# Exploring a minibinder against ribonuclease VapC

The target is the bacterial ribonuclease VapC.

Target sequence: MGRSLILDTNVLIGYERGDLERALFDDDALAIAAVTVAEFRVGIELADSARRSALRSRALAEILTFVQVLDYTEATAVHHATLLAHAISSGRKRSSLDLIIAAHAAQTGRTVVSRDAKARFGDLPGVLAVEVG

Starting binder sequence: SRAASLDLLERMREHFIKLAKDYRAEGKTKAQIVAYVKYRFSKVIAVESEGLAKDAESGDKEATAQYAQTLEEIKEAMRAIIAEIKELLD

The predicted pose of the binder on its target:
């Protein structure tokens, strides 16, 4: 029985580029946040040629065939507000995008997979997290 | 290229079959699951079509033809997955 995971942008990039062993996730149910799609699409918009843009579009299309995309909803916003309030109260600065990913994780019970140890997703209330190389 | 295409199609199938089973366990109806999977498929097709248009702009006719064929294979697999999900959830 596999895990239910949500991948941050760096894990998604590593998966796409072949920097991460894909077999690590073979049994897992993979998801990404809609904002992670936006981050990936920034790379498509900033491509310096039609060829590079096409390659990045193709990479995104491939990713979308094996991940669920989590939409930001009013339910997500409840979790997001709790986590943002926690970050403010603790005085620990957090990336806005990281807090959205964490909100999805808290909402869905998915474990965050991150490459950035400094994001410390696991320190957030109701958030499960693992780090990969 | 055909081996890579078959791996992609099998991974797509495995993903959506697992998603359908998980949603059924969460209490989603057959109609809800099928509609959601079709919605996700429409998003994949949209991104693939964007990529195809960019390949055409680049002037690389061989890449464009390969991508167009890959897209048709993906669409065929999507129809098969929808049929499989409908059977699974009966």
């Amino acid at each position: 029985m596999g895990r239910s995971l949500i991948l941050d942008t760096n894990v998604l990039i590593g998966y796409e580029r072949g920097d991460l062993e894909r077999a690590l996730f073979d049994d897992d149910a993979l998801a990404i946040a809609a904002v992670t799609v936006a981050e990936f699409r920034v790379g498509i918009e900033l491509a310096d040629s039609a060829r590079r843009s096409a390659l990045r579009s193709r990479a995104l299309a491939e990713i979308l065939t094996f991940v669920q995309v989590l939409d930001y909803t009013e339910a997500t916003a409840v979790h997001h507000a709790t986590l943002l309030a926690h970050a403010i109260s603790s005085g620990r600065k957090r990336s806005s995008l990281d807090l959205i990913i964490a909100a999805h994780a808290a909402q869905t019970g998915r474990t965050v997979v991150s490459r950035d140890a400094k994001a410390r997703f696991g320190d957030l209330p109701g958030v499960l997290a693992v780090e990969v190389g | 290229s055909r081996a890579a295409s078959l791996d992609l199609l099998e991974r797509m199938r495995e993903h959506f079959i697992k998603l359908a089973k998980d949603y059924r366990a969460e209490g989603k109806t057959k109609a809800q699951i099928v509609a959601y999977v079709k919605y996700r498929f429409s998003k994949v097709i949209a991104v693939e079509s964007e990529g195809l248009a960019k390949d055409a702009e680049s002037g690389d006719k061989e890449a464009t033809a390969q991508y167009a064929q890959t897209l048709e294979e993906i669409k065929e697999a999507m129809r098969a997955i929808i049929a499989e999900i409908k059977e699974l959830l009966d």

All structures and binding effects here are computed, not measured.

## 1. V47T/K54L

The starting binder is our reference. Its Val47 rests against target Leu60 and Ala61, while its Lys54 hydrogen-bonds to target Ser53 and touches Ala54. If V47T/K54L were made in helix 2, would predicted binding suffer?

Result: Yes, it would, so the reference stays. The mutant cannot be placed reliably on the target. Threonine may bring unwelcome polarity to a nonpolar contact, and leucine cannot supply lysine's hydrogen bond.

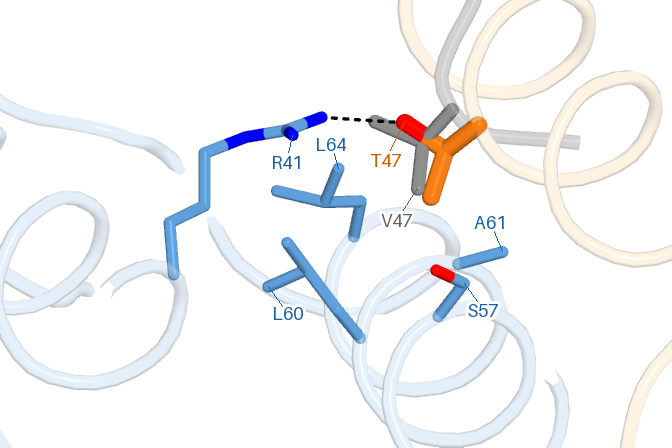
V47T near target Leu60 and Ala61, with the old side chain gray, the new one orange and target residues blue. The close-ups each come from a single predicted structure, whose polar contacts are dashed; some don't hold up in repeat predictions, and the text doesn't count them.

## 2. Y36R/E50L

On binder helix 2, Tyr36 grazes target Val69, and Glu50 forms a salt bridge with target Arg41. If the reference acquires Y36R/E50L, which way does modelled binding move?

Result: Sharply downward, and the pair is dropped. No dependable complex emerges. Leucine cannot balance the arginine's charge, a plausible cost, although Y36R may contribute.

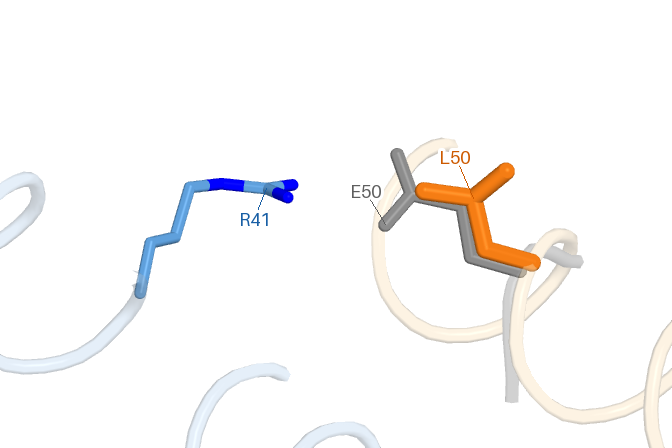
E50L beside target Arg41, overlaid on the reference pose.

## 3. F16W/R40M

Binder Phe16, in helix 1, lightly brushes target Leu64 and Thr65; binder Arg40, in helix 2, leans on target Val69. With F16W/R40M, would the binder be expected to hold on more firmly?

Result: No, far less firmly, and neither mutation is kept. The binding geometry is uncertain. Tryptophan may crowd its neighbours, while methionine gives up arginine's hydrogen-bond donors.

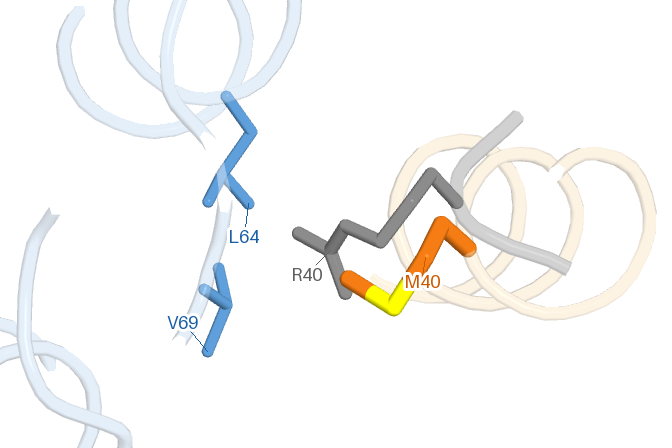
R40M with target Leu64 and Val69.

## 4. M12N/G51Q

The binder's Met12 (helix 1) lies against target Thr65, and its Gly51 (helix 2) just reaches target Ala54 and Ser57. Which is predicted to bind more strongly, M12N/G51Q or the reference?

Result: The reference, by a wide margin, so it stays. The mutant has no convincing placement. Short, polar asparagine may lose methionine's packing, and glutamine needs room that glycine does not.

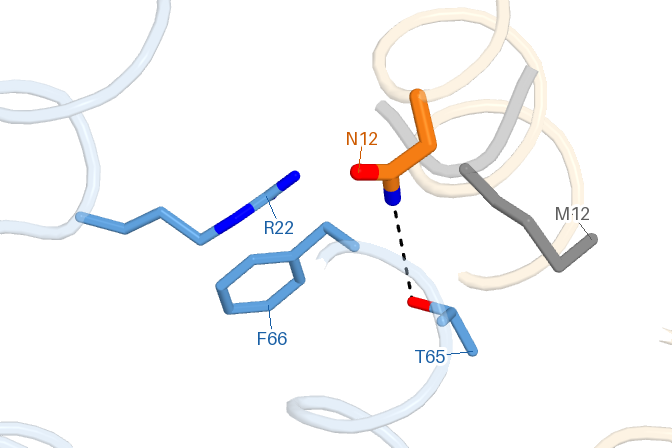
M12N near target Arg22, Thr65 and Phe66.

## 5. F16H/K43A

Binder Phe16 and, on helix 2, Lys43 both skim target Leu64, with Phe16 also near Thr65. After F16H/K43A, does the modelled binder attach more or less avidly?

Result: Much less avidly, it seems, and the pair is discarded. No trustworthy pose is found, and such faint original contacts do not explain the loss. Phe16 might help hold the binder's own helices together.

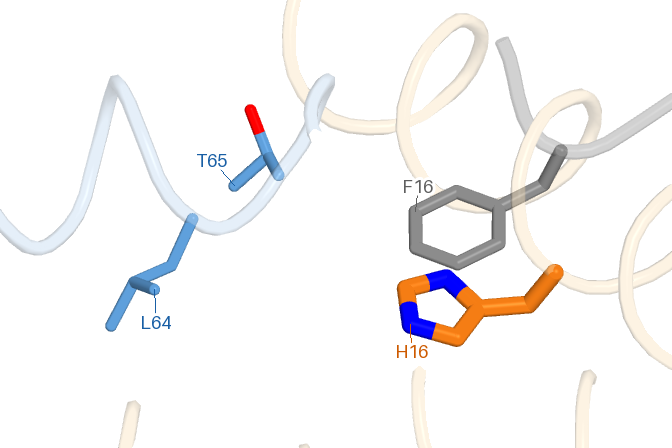
F16H beside target Leu64 and Thr65.

## 6. L8G/K54M

In helix 1, binder Leu8 contacts target Glu62; binder Lys54 donates its hydrogen bond to target Ser53. Would L8G/K54M harm predicted binding?

Result: Yes, severely, so the reference stands. The new contacts cannot be assigned. Glycine removes a packing side chain and tends to loosen helices, while methionine has roughly lysine's reach without its charged tip. Either could matter.

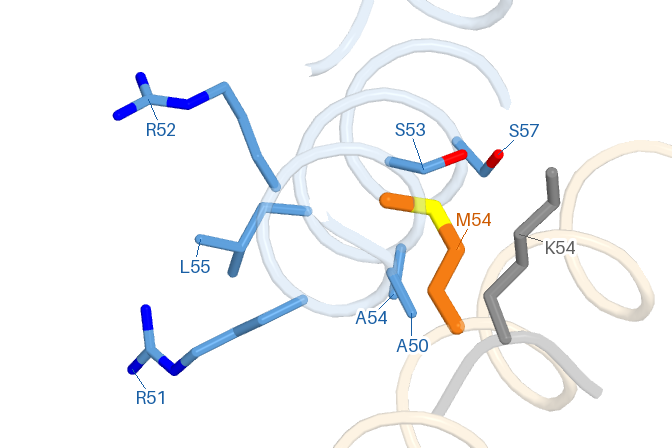
K54M near target Ser53 and Ala54, superimposed on the reference pose.

## 7. R11Q/E50L

Binder Arg11, in helix 1, hydrogen-bonds to target Tyr15 and touches Phe66, close to the positively charged Arg22. Binder Glu50 pairs with target Arg41. Where would R11Q/E50L send computed binding?

Result: Far downward, most likely; both mutations are left behind. No clear binding mode appears. Any relief from charge repulsion seems outweighed by lost polar contacts. Both mutants containing E50L fare badly, though neither isolates it.

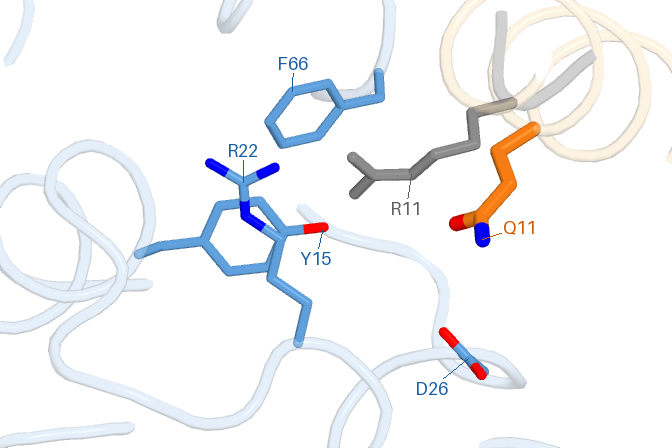
R11Q among target Tyr15, Arg22 and Phe66, overlaid on the reference pose.

## 8. D55P/Y67K

Target Arg58 forms a salt bridge with binder Asp55 (helix 2) and nestles against binder Tyr67 (helix 3). Would D55P/Y67K give a firmer predicted grip?

Result: No, a much looser one, and the reference is retained. The complex cannot be modelled with confidence. Proline removes the negative charge and may distort the helix, while lysine could repel the arginine.

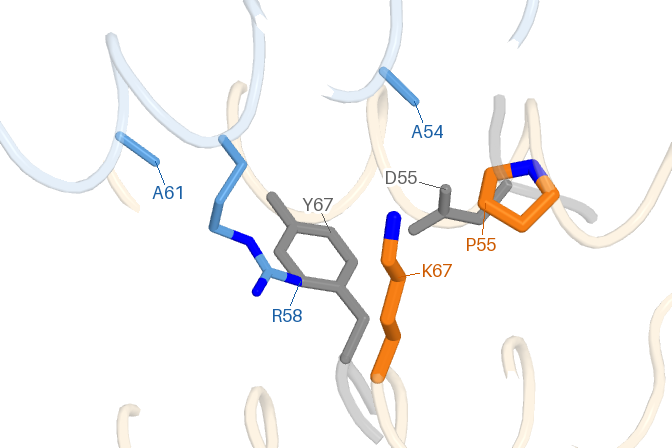
D55P/Y67K with target Ala54, Arg58 and Ala61.

## 9. H15V/V47N

Binder His15, in helix 1, lies along target Phe66, Val67 and Gln68, hydrogen-bonding to the Val67 backbone. Binder Val47 covers target Leu60 and Ala61. Rank H15V/V47N against the reference: which has stronger computed binding?

Result: The reference, by far, and it carries on. The mutant's position is unresolved. Valine lacks histidine's ring and hydrogen bond, and both new residues are poor helix formers, which may add to the cost.

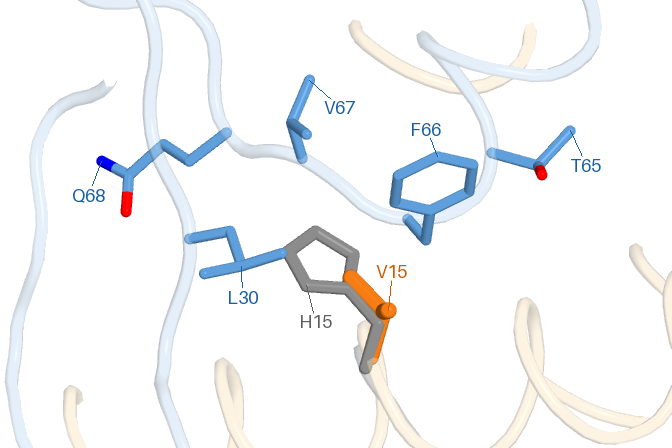
H15V beside target Phe66, Val67 and Gln68, placed on the reference pose.

## 10. Y36W/R40W

Binder Arg40 and, more faintly, Tyr36 meet target Val69. After Y36W/R40W, is binding expected to be more or less avid?

Result: Far less avid, so the pair is set aside. No reliable arrangement is obtained. Two tryptophans one helical turn apart may be too bulky here.

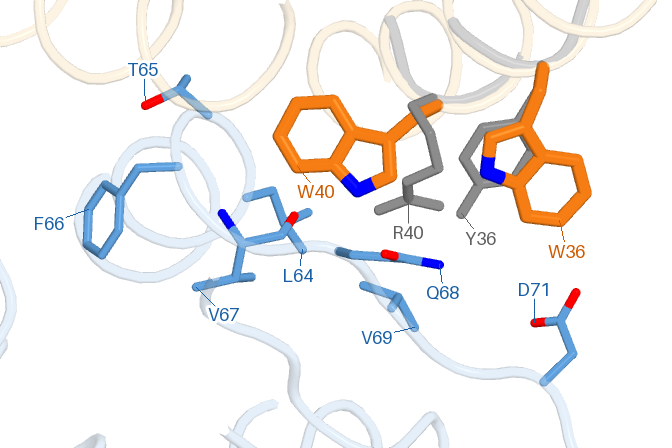
Y36W/R40W near target Leu64 through Val69, overlaid on the reference pose.

## 11. V47S/Y67A

Binder Val47 sits against target Leu60 and Ala61, and binder Tyr67 against target Arg58. If V47S/Y67A were made, would predicted binding suffer?

Result: No, it would hold about steady, and the reference remains. Binder Ser47 still touches target Ala61 and hydrogen-bonds to the backbone of Ser57 and Ala61, while binder Ala67 hardly reaches Arg58. The new bonds may offset lost packing. Polarity at position 47 is therefore tolerable, and alone is unlikely to explain mutants 1 and 9.

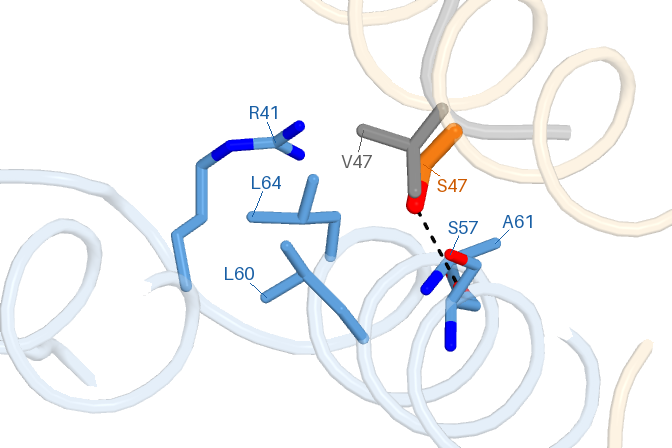
V47S with target Ser57, Leu60 and Ala61.

## 12. E48Y/Y67G

Binder Glu48, in helix 2, abuts target Ala61, and binder Tyr67 contacts target Arg58. If the reference acquires E48Y/Y67G, which way does modelled binding move?

Result: Strongly upward, and this mutant becomes the reference. Binder Tyr48 lies against both Arg58 and Ala61, while Gly67 scarcely meets the arginine. An aromatic ring suits alanine's methyl group and arginine's flat surface, so Tyr48 plausibly drives the gain, though it is not tested alone.

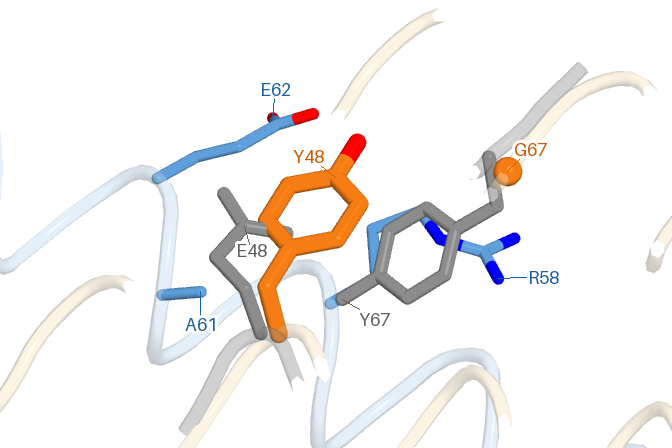
E48Y/Y67G near target Arg58, Ala61 and Glu62.

## 13. V44S/A63K

Binder Val44 (helix 2) fits against target Leu64 and Thr65; binder Ala63 (helix 3) only grazes target Arg58. With V44S/A63K, would the modelled binder hold on more firmly?

Result: No, far less firmly, and neither mutation is adopted. The mutant finds no credible pose. Serine offers less nonpolar surface, and lysine puts a positive charge near Arg58; either could be responsible.

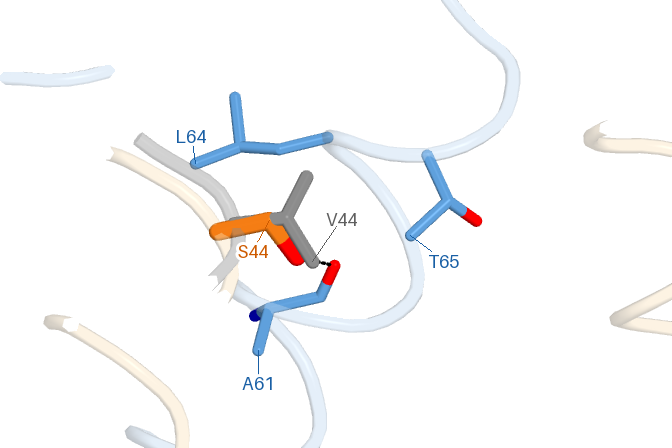
V44S beside target Ala61, Leu64 and Thr65.

## 14. L8Y/K54L

Binder Leu8 touches target Glu62, while binder Lys54 contacts target Ala54 and hydrogen-bonds to Ser53. Which is predicted to bind more strongly, L8Y/K54L or the reference?

Result: The reference, by a large margin, so it stays. Binder Tyr8 reaches target Glu62 and Thr65. Binder Leu54 still lies against Ser53 and Ala54 but makes no hydrogen bond, suggesting that packing cannot replace lysine's charged tip.

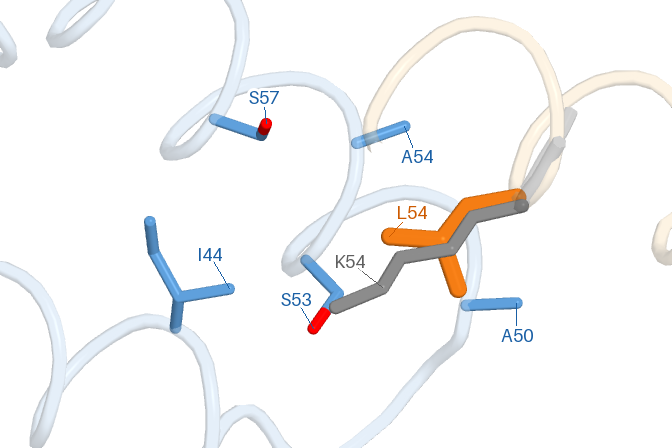
K54L near target Ser53, Ala54 and Ser57.

## 15. H15L/G51I

In the starting complex, binder His15 spans target Phe66 to Gln68 and bonds to the backbone there; binder Gly51 skims target Ala54 and Ser57. After H15L/G51I, is computed binding more or less avid than the reference's?

Result: Much less avid, and the pair is dropped. No pose can be trusted. Leucine may mimic the flat histidine poorly, and branched isoleucine could push binder and target apart.

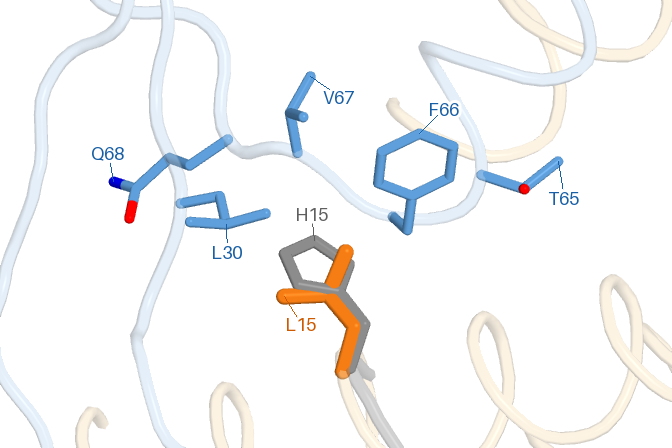
H15L with target Phe66, Val67 and Gln68, superimposed on the reference pose.

## 16. L8Y/G67Y

Binder Leu8 rests on target Glu62, and binder Gly67 has only marginal contact with target Arg58. Would predicted binding suffer under L8Y/G67Y?

Result: No, it would improve, making this the new reference. Binder Tyr8 spreads over target Glu62, Thr65 and Phe66 and hydrogen-bonds to Thr65. Binder Tyr67 regains its contact with Arg58, and binder Val44 now also meets target Ala61. Either tyrosine could supply the gain. Since L8Y is accommodated here, K54L looks the likelier cause of the loss in mutant 14.

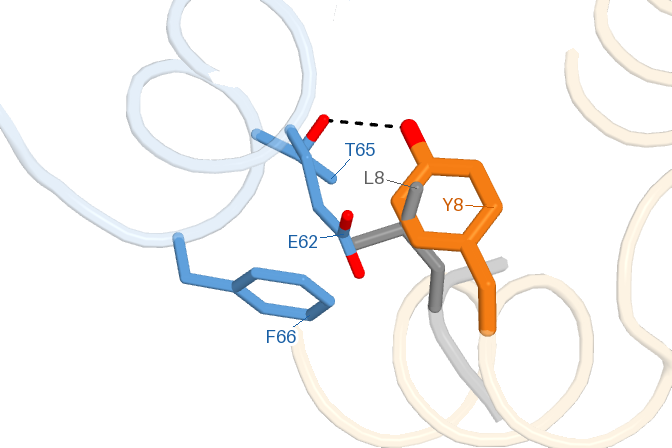
L8Y with target Glu62, Thr65 and Phe66.

## 17. V44S/Y67W

Binder Val44 contacts target Ala61, Leu64 and Thr65, and binder Tyr67 flanks target Arg58. Where would V44S/Y67W move computed binding?

Result: Probably nowhere; it stays about flat, and the reference is kept. Binder Ser44 hydrogen-bonds to target Thr65 and the Ala61 backbone, perhaps compensating for lost packing, while binder Trp67 preserves an aromatic contact with Arg58. This shifts suspicion in mutant 13 toward A63K, although the surrounding sequence differs.

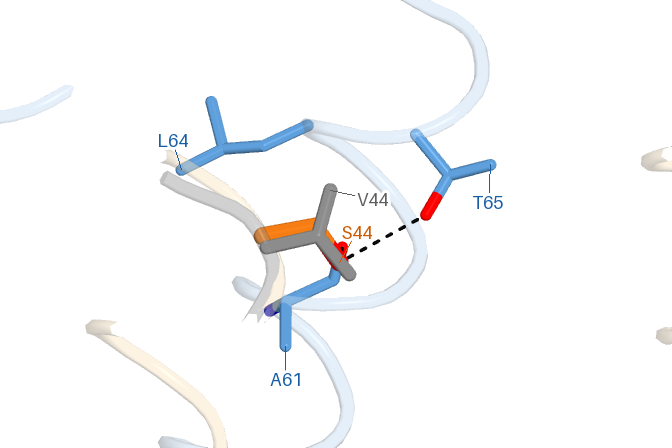
V44S among target Ala61, Leu64 and Thr65.

## The overall best design

Mutant 16 ranks highest, with predicted binding far better than the start's. It differs from the start only by L8Y/E48Y, because position 67 returns to tyrosine.

Final sequence: SRAASLDYLERMREHFIKLAKDYRAEGKTKAQIVAYVKYRFSKVIAVYSEGLAKDAESGDKEATAQYAQTLEEIKEAMRAIIAEIKELLD

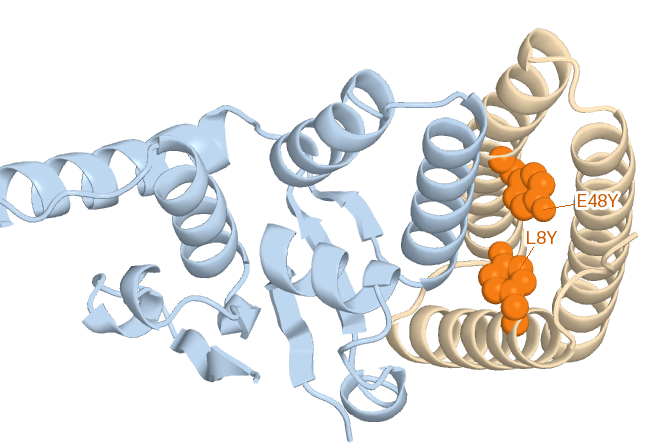
The whole final complex, with the target pale blue, the binder pale orange and the L8Y/E48Y side chains as orange spheres.

## What VapC wants from a binder

The predictions favor aromatic side chains along the target helix from Arg58 to Phe66. Binder Tyr48 covers Arg58 and Ala61, while binder Tyr8 combines packing with a hydrogen bond at Thr65. Binder position 67 can add a tyrosine or tryptophan against Arg58, though that ring appears dispensable.

They also favor keeping the polar partnerships of binder helix 2: Glu50 with target Arg41, Asp55 with target Arg58, and Lys54 with target Ser53. Binder positions 44 and 47 suit compact side chains, either valine for packing or serine for bonds to the target backbone. In the best model, binder Met12 and Phe16 lie against target Thr65, binder Arg11 and His15 meet target Phe66, and binder Arg40 bonds to the backbone of target Leu64 and Thr65.

Within the binder, the predictions disfavor stripping away these contacts, placing lysine near target Arg58, adding bulk at positions 36, 40 or 51, and introducing glycine at 8 or proline at 55. Because every mutant carries two mutations, each of these single-position preferences remains an inference.